# A minibinder interface on a DUF1874 protein

The target, a DUF1874 domain-containing protein from Chloroflexota, offered the binder a surface made of one face of a helix and the loops beside it. A valine- and tyrosine-bearing loop presented both nonpolar side chains and exposed backbone, with charged residues nearby. The 93-residue minibinder covered this surface with its first two helices and the loop joining them.

Target sequence (possibly one domain of the protein): MTTYLGNALSLNMFDIGADGLQIDIRPILPAEIPADAISIIGHEDMAALVARVLGRVVYVNRESVTLTQGDILFVAQYRGPRLAAGETQLPSGAKLEFYRVTTKRSS

Starting binder: MTKKEIAKFLQILSVDFNGQIDKYKDEFKDPGDLIELVTFFISNVITIGKEKVKEKFSEKSKKLGVNADEMFEYLYNEFKKKKKEFLEKKKKQ

Folding the sequences together gives this model.
Amino acid sequence: MTTYLGNALSLNMFDIGADGLQIDIRPILPAEIPADAISIIGHEDMAALVARVLGRVVYVNRESVTLTQGDILFVAQYRGPRLAAGETQLPSGAKLEFYRVTTKRSS
Amino acid sequence: MTKKEIAKFLQILSVDFNGQIDKYKDEFKDPGDLIELVTFFISNVITIGKEKVKEKFSEKSKKLGVNADEMFEYLYNEFKKKKKEFLEKKKKQ
């Protein structure tokens, strides 16, 4: 079991297979994200923004990962105007929402 | 180090830094600035090396209005210590 923290959700992150995959997405509070989650946030500005909101270090990691059964992905979803280059603080009216993503084989 | 080893090491280093940066919180008016500086350090120290990360860390701290030179040396020494421990553990496995 590996726990990740990312800033996006895409089909490339899953091994879906011929029988399909059930994906569970639940809103969560930032405090529910384990301190030892592996960051897969690939942009320095986004990592810094998430770090400020969580109040803890969030490093840049550009590795692609594929979730397997038992893995947990936490997603920090940015909602707001497009961030300017170098912007590391949450713009007025923007927010960061947090989700927990897990998978289960359909069969 | 391989990419997998770097990712594992950065996880270990991140947990260590989060446990230790509270001692610097009183040096910052905005605790978020502390978090930003430490996050910048860990994200860059392996990829660009000590001299470049020190230069950019100093530029960033000046823009934030803080003198973080002592903190940089602390972070770098802790990074070296943790890297040495990580590599020694790998040898014993």
């Amino acid at each position: 079991m590996t726990t990740y923290l990312g800033n996006a959700l895409s089909l490339n992150m899953f091994d879906i297979g011929a029988d399909g995959l059930q994906i569970d997405i639940r809103p969560i509070l930032p405090a529910e994200i384990p301190a030892d989650a592996i960051s897969i946030i690939g942009h320095e500005d986004m990592a810094a923004l998430v770090a400020r909101v969580l109040g803890r270090v969030v490093y840049v990691n550009r590795e692609s990962v594929t979730l397997t059964q038992g893995d947990i992905l936490f997603v920090a979803q940015y909602r707001g105007p497009r961030l300017a280059a170098g912007e590391t603080q949450l713009p007025s009216g923007a927010k960061l929402e947090f989700y927990r993503v897990t998978t289960k084989r359909s069969s | 180090m391989t990419k997998k080893e770097i990712a594992k090491f950065l996880q270990i280093l991140s947990v260590d830094f989060n446990g230790q940066i509270d001692k610097y919180k009183d040096e910052f008016k905005d605790p978020g600035d502390l978090i930003e500086l430490v996050t910048f350090f860990i994200s860059n120290v392996i990829t660009i090396g000590k001299e470049k990360v020190k230069e950019k860390f100093s530029e960033k701290s000046k823009k934030l209005g803080v003198n973080a030179d002592e903190m940089f040396e602390y972070l770098y020494n802790e990074f070296k210590k943790k890297k040495k421990e990580f590599l020694e553990k790998k040898k014993k496995q």

Nothing was measured at the bench; all structures and effects on binding were computed. Each variant was made from the best design so far, the current lead, and compared with it. Edits always refer to the binder.

## Helix 1 and the connecting loop

The first variant, K3L, replaced a helix 1 lysine that only grazed target E63. Predicted binding was essentially unchanged, and the starting design remained the current lead. Leucine made equally marginal contact with the glutamate, which suggested that the positive charge had contributed little.

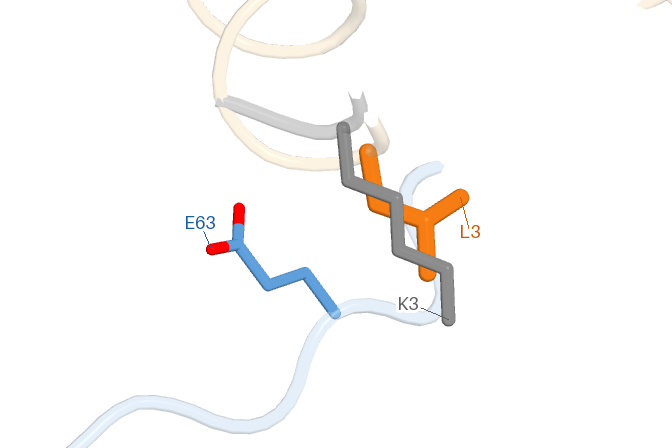
K3L beside target E63, with the old side chain in gray, the new one in orange and the target in blue. In every panel, a dashed line is a polar contact in that particular model; the text counts only contacts that most of the models share.

In the connecting loop, D30G removed an aspartate that formed a salt bridge with target R52. This variant was expected to be a weaker binder and was set aside. Glycine made no lasting contact with the target. The cost may have come from losing a polar side chain near the arginine, from a more flexible loop, or from both.

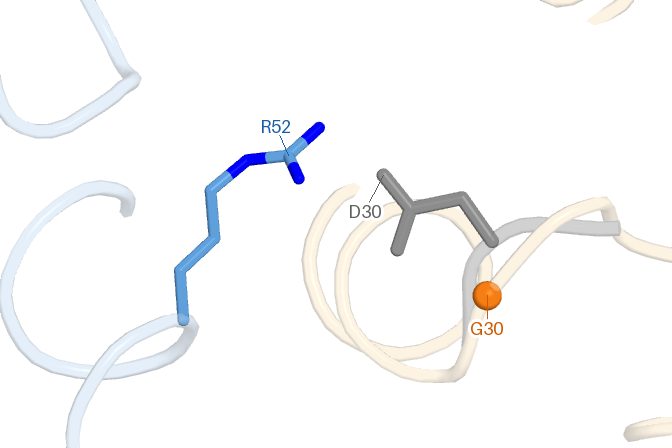
The loop edit D30G, shown with target R52.

L10E put a carboxylate in place of a helix 1 leucine that rested against target Y59. Predicted binding fell sharply, and the leucine was retained. Glutamate still reached the tyrosine, but binder I42, on helix 2, lost contact with target V57. Partly burying a charge is costly because it must shed water, and here it probably also disturbed the neighbouring nonpolar packing.

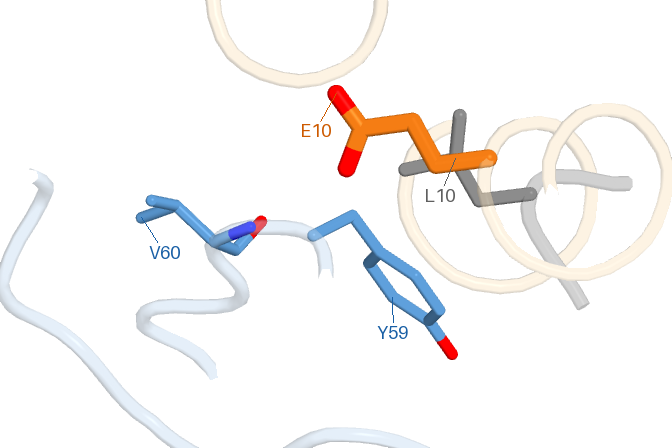
L10E with target Y59 and V60.

Further along helix 1, V15W enlarged a valine that lay against target D36. Predicted binding was reduced, so the edit was dropped. Tryptophan touched target A35 as well as D36, but the wider contact brought no benefit, perhaps because so large a ring fitted poorly against this loop.

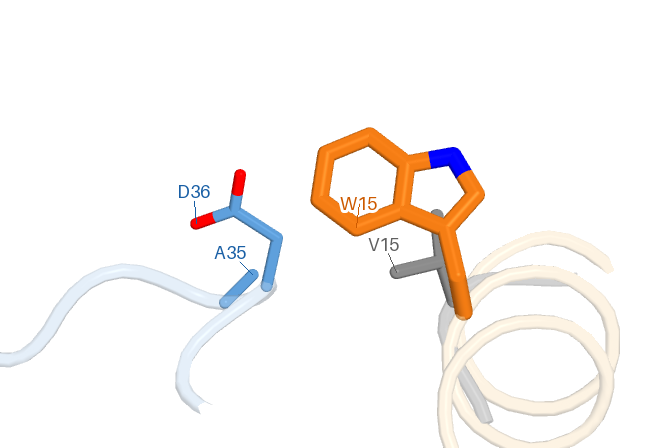
V15W next to target A35 and D36.

## The two helices along the target's valine–tyrosine loop

Q11A+T39S altered both helices. Binder Q11 had contacted target D36 and I38 and formed a hydrogen bond to the D36 backbone, while binder T39 had leaned on target A51. Predicted binding was improved, and this variant became the current lead.

The backbone of binder A11 now formed a hydrogen bond with target Y59, and binder S39 formed one with the backbone of target V58. Elsewhere, binder K3 gained a salt bridge to target E63, binder V15 reached target A35, and binder E36 reached target A48. The smaller side chains may have let the helices settle closer, although neither edit was tested alone and neither could be credited separately.

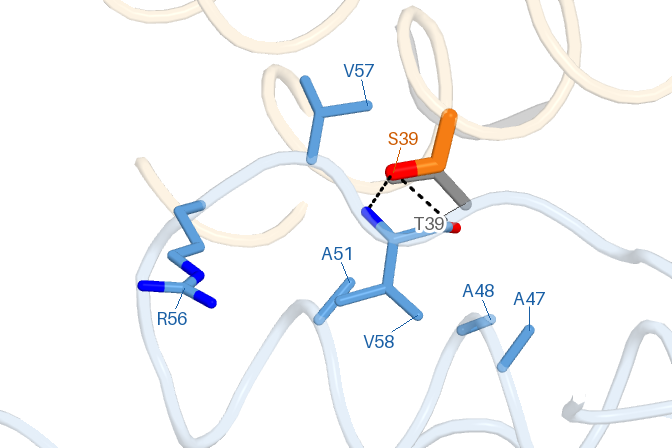
T39S among target A47, A48, A51, R56, V57 and V58.

K3W+S43D replaced the lysine now paired with target E63, together with a helix 2 serine that touched target V60 and was hydrogen-bonded to its backbone. The variant was expected to be a much weaker binder and was discarded. It could not be placed reliably on the target, so its contacts were unknown. Aspartate normally cannot donate a hydrogen bond as serine does, and would bring charge close to the target backbone, but the bulky tryptophan could also have been responsible.

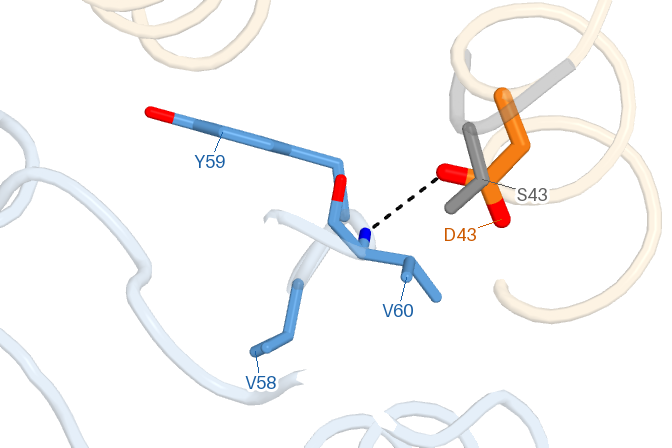
S43D with target V58, Y59 and V60.

Near the start of helix 1, K4H changed a lysine with no persistent target contact. Predicted binding improved, and the edit was carried forward. Histidine only brushed target E63, while contact with target Y59 was gained by binder A11 and lost by binder S14. The helix may have shifted a little, but these contacts did not clearly explain the gain.

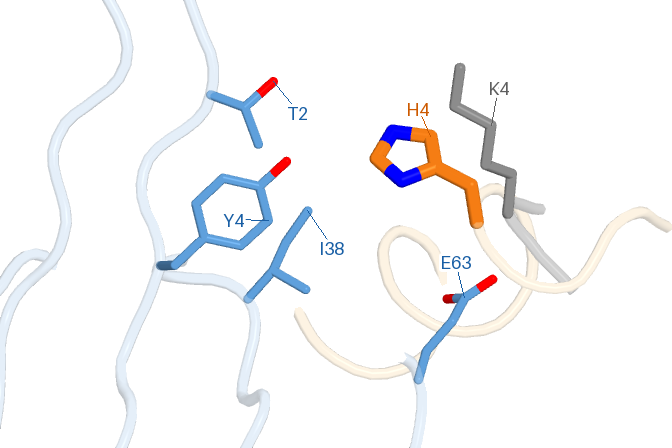
K4H with target T2, Y4, I38 and E63.

On helix 2, I42V shortened an isoleucine that, in the current lead, lay against target Y59. The result was expected to be a stronger binder and took over as the current lead. Despite having one carbon fewer, valine met both V57 and Y59 of the target. It kept the branched, nonpolar character of isoleucine and probably fitted the space beside these residues more comfortably.

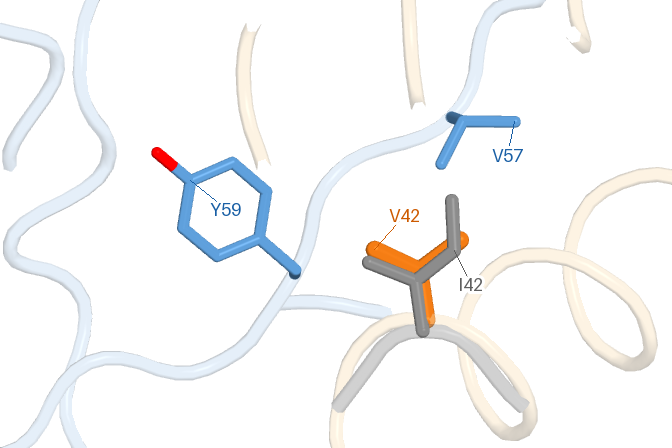
I42V beside target V57 and Y59.

At the adjacent position, S43V exchanged the serine that contacted target Y59 and V60 and was hydrogen-bonded to the V60 backbone. Predicted binding was greatly reduced, and serine stayed. Valine touched target E44, Y59 and V60, but the hydrogen bond was gone. Binder F40 and N44 also lost their respective packing contact and hydrogen bond with target E44, and binder E36 parted from target A48. A small hydroxyl-bearing residue thus seemed important for seating helix 2, a reading also consistent with the variant containing S43D.

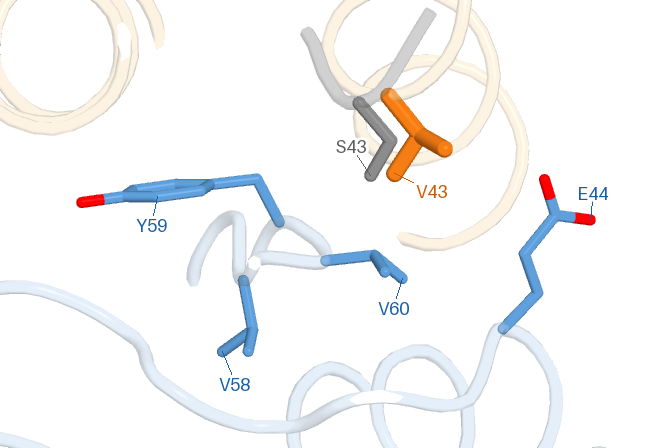
S43V surrounded by target E44, V58, Y59 and V60.

## The connecting loop and its flanks

D30L placed a nonpolar side chain at the loop position that was salt-bridged to target R52. A large drop in predicted binding followed, and the edit was rejected. Leucine had no stable partner on the target, and the binder adopted a different pose. Since glycine had also removed the salt bridge at less cost, leucine probably added a penalty of its own, perhaps by altering the loop's conformation.

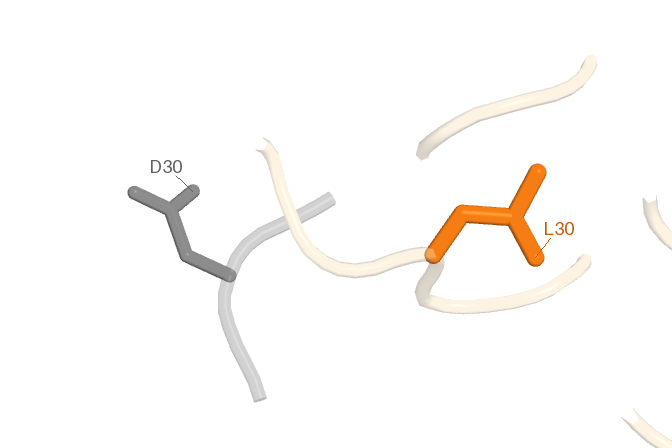
D30L, with the earlier binder superimposed on the variant's pose.

Early in helix 2, I35V trimmed an isoleucine that sat against target A51, G55 and R56. Predicted binding stayed about level, leaving the current lead in place. Valine kept the same partners, so the extra carbon appeared dispensable. The substitution that had helped at binder position 42 was therefore neutral in these surroundings.

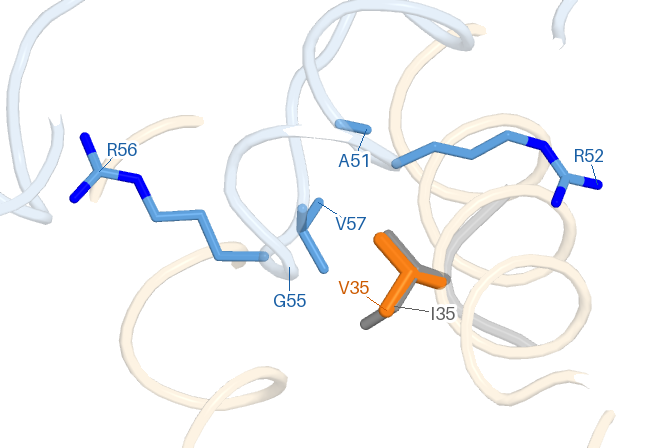
I35V with target A51, R52, G55, R56 and V57.

D22S removed a charge from a helix 1 position that had no regular contact with the target. It made no appreciable difference to predicted binding and was not adopted. Serine also stayed clear of the target, as would be expected of a position outside the interface.

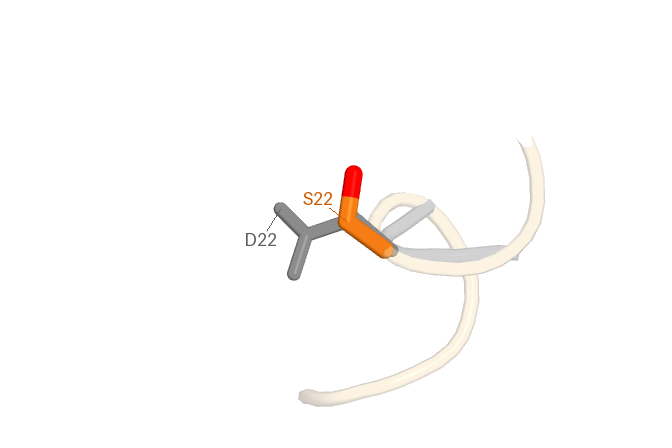
D22S on the binder, with no target residue near enough to be drawn.

K8Q+G32A changed a helix 1 lysine that skimmed target I38 and a helix 2 glycine in faint contact with target R52. Predicted binding was effectively unchanged, and neither edit was kept. Glutamine remained at the fringe of target I38, whereas alanine rested on target R52 and formed a hydrogen bond to it through its own backbone. That arginine was already engaged by binder D30, D33 and E36, so further contact may have had little to add.

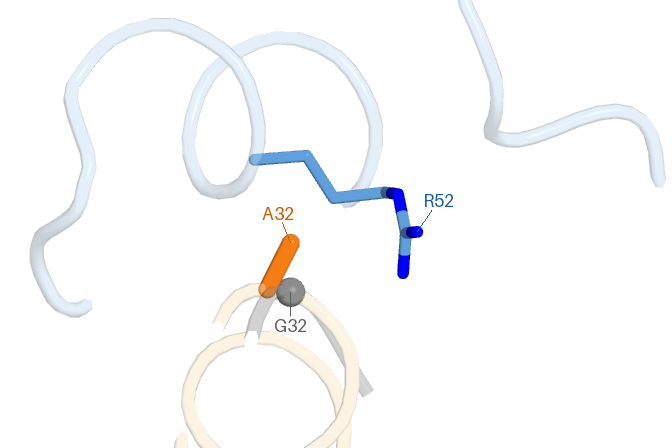
G32A next to target R52.

## The rim and centre of the interface

K3I substituted the lysine that lay alongside target E63 in the current lead. The variant was expected to bind about as well, and lysine was retained. Isoleucine preserved the contact with the glutamate. Together with K3L, this suggested that the position did not require a positive charge.

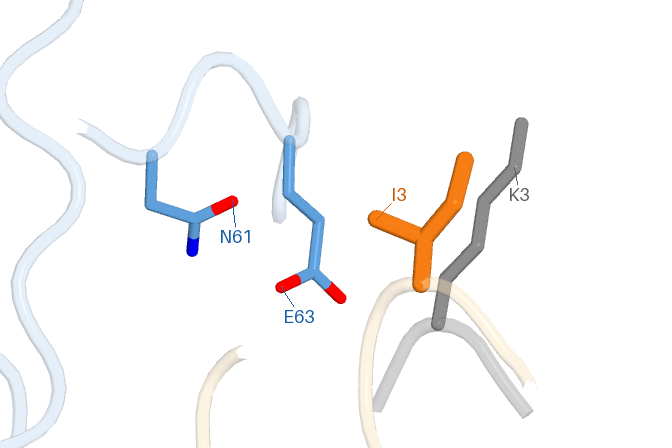
K3I with target N61 and E63.

At the centre, V42F introduced an aromatic ring where valine met target V57 and Y59. Predicted binding was reduced by a wide margin, so the current lead stood. Phenylalanine touched target V57 but not Y59, and binder N18 lost its packing against target V57, although the backbone of binder A11 regained a hydrogen bond to target Y59. The predicted preference for valine over isoleucine, and strongly over phenylalanine, pointed to a site with little spare room.

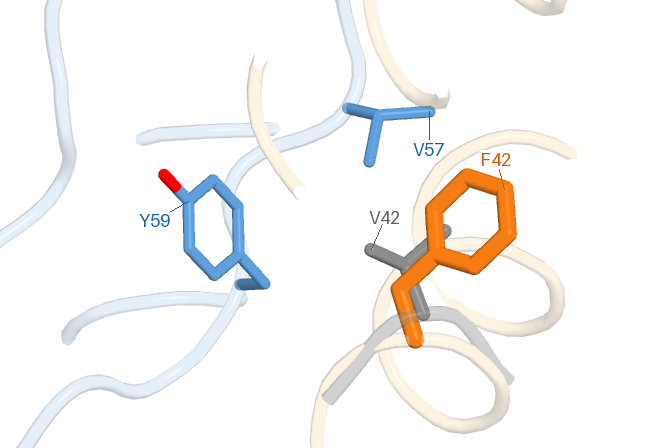
V42F beside target V57 and Y59.

V15A+D30L shortened the valine that contacted target A35 and D36 and replaced the aspartate paired with target R52. This combination was expected to be a far weaker binder and was not carried forward. No dependable arrangement of the complex emerged. D30L alone had caused a large predicted loss and could account for this one, leaving the effect of V15A unresolved.

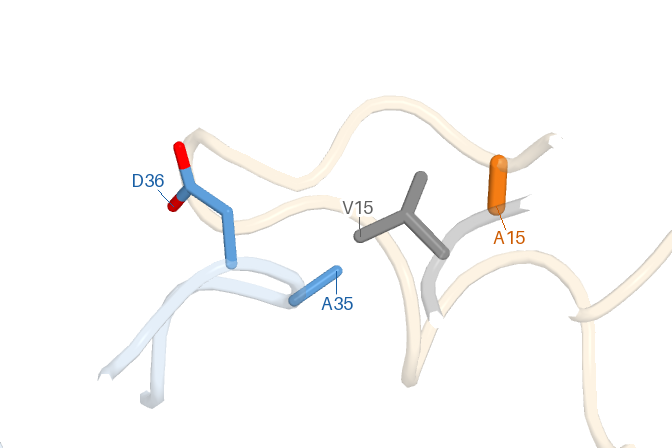
V15A near target A35 and D36, with the variant superimposed on the earlier design's pose.

K8R+D30N changed the lysine at the edge of target I38 and converted the aspartate salt-bridged to target R52 into its neutral amide. Predicted binding was much the same, and the current lead was kept. Binder R8 made fuller contact with target I38, while binder N30 only just reached target R52. Asparagine may have preserved a loop shape that glycine and leucine could not, making the salt bridge itself dispensable. Alternatively, a gain from K8R may have masked a loss from D30N.

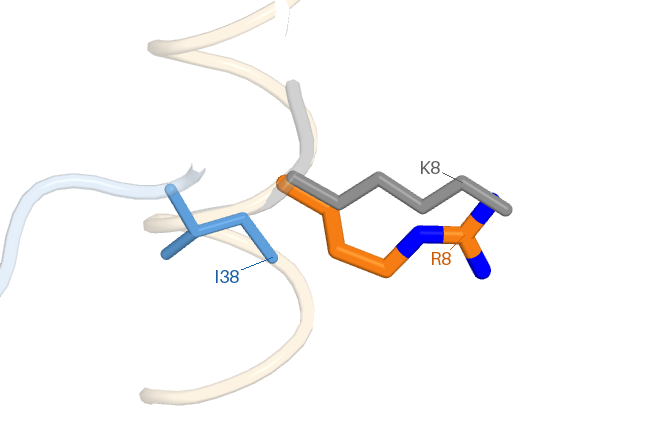
K8R beside target I38.

## The interface as a whole

The best design carried K4H+Q11A+T39S+I42V. Its predicted binding was greatly improved over the start, and its interface was modelled with confidence.

Final binder: MTKHEIAKFLAILSVDFNGQIDKYKDEFKDPGDLIELVSFFVSNVITIGKEKVKEKFSEKSKKLGVNADEMFEYLYNEFKKKKKEFLEKKKKQ

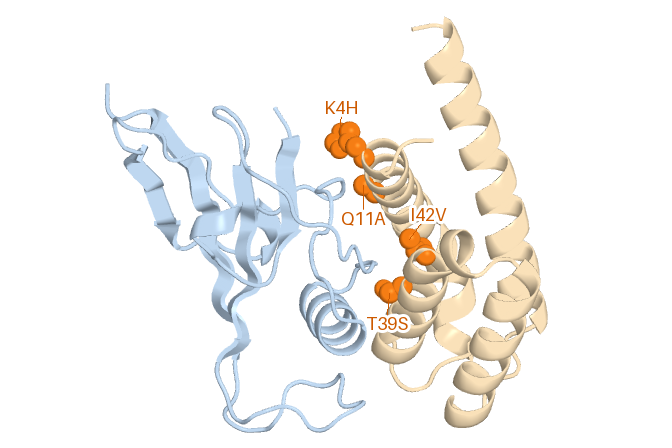
The final complex, with the target in pale blue, the binder in pale orange and the side chains that differ from the start as orange spheres.

The predictions favored a compact nonpolar centre over target V57 and Y59, supplied by binder L10, A11, V38 and V42. Around it, polar side chains met the target's backbone: binder N18 was hydrogen-bonded to target V57, binder S39 to target V58, and binder S43 to target V60. On the target's helix, the acidic binder residues D30, D33 and E36 surrounded target R52, while binder F40 and N44 engaged target E44. Of these binder positions, 18, 33, 36, 38, 40 and 44 were never varied, so their roles rested on modelled contacts alone.

Where binder positions were varied, the predictions favored leucine at 10, valine at 42, serine at 43, and alanine at 11 together with serine at 39. Histidine was preferred at 4, for unclear reasons. Position 30 suited aspartate, or asparagine when accompanied by K8R, and position 35 accepted either isoleucine or valine. The choices to avoid were a negative charge at 10, large aromatics at 15 or 42, glycine or leucine at 30, and loss of the hydroxyl at 43. Overall, the computed preference was for modest side chains that fitted closely and satisfied the target's exposed backbone.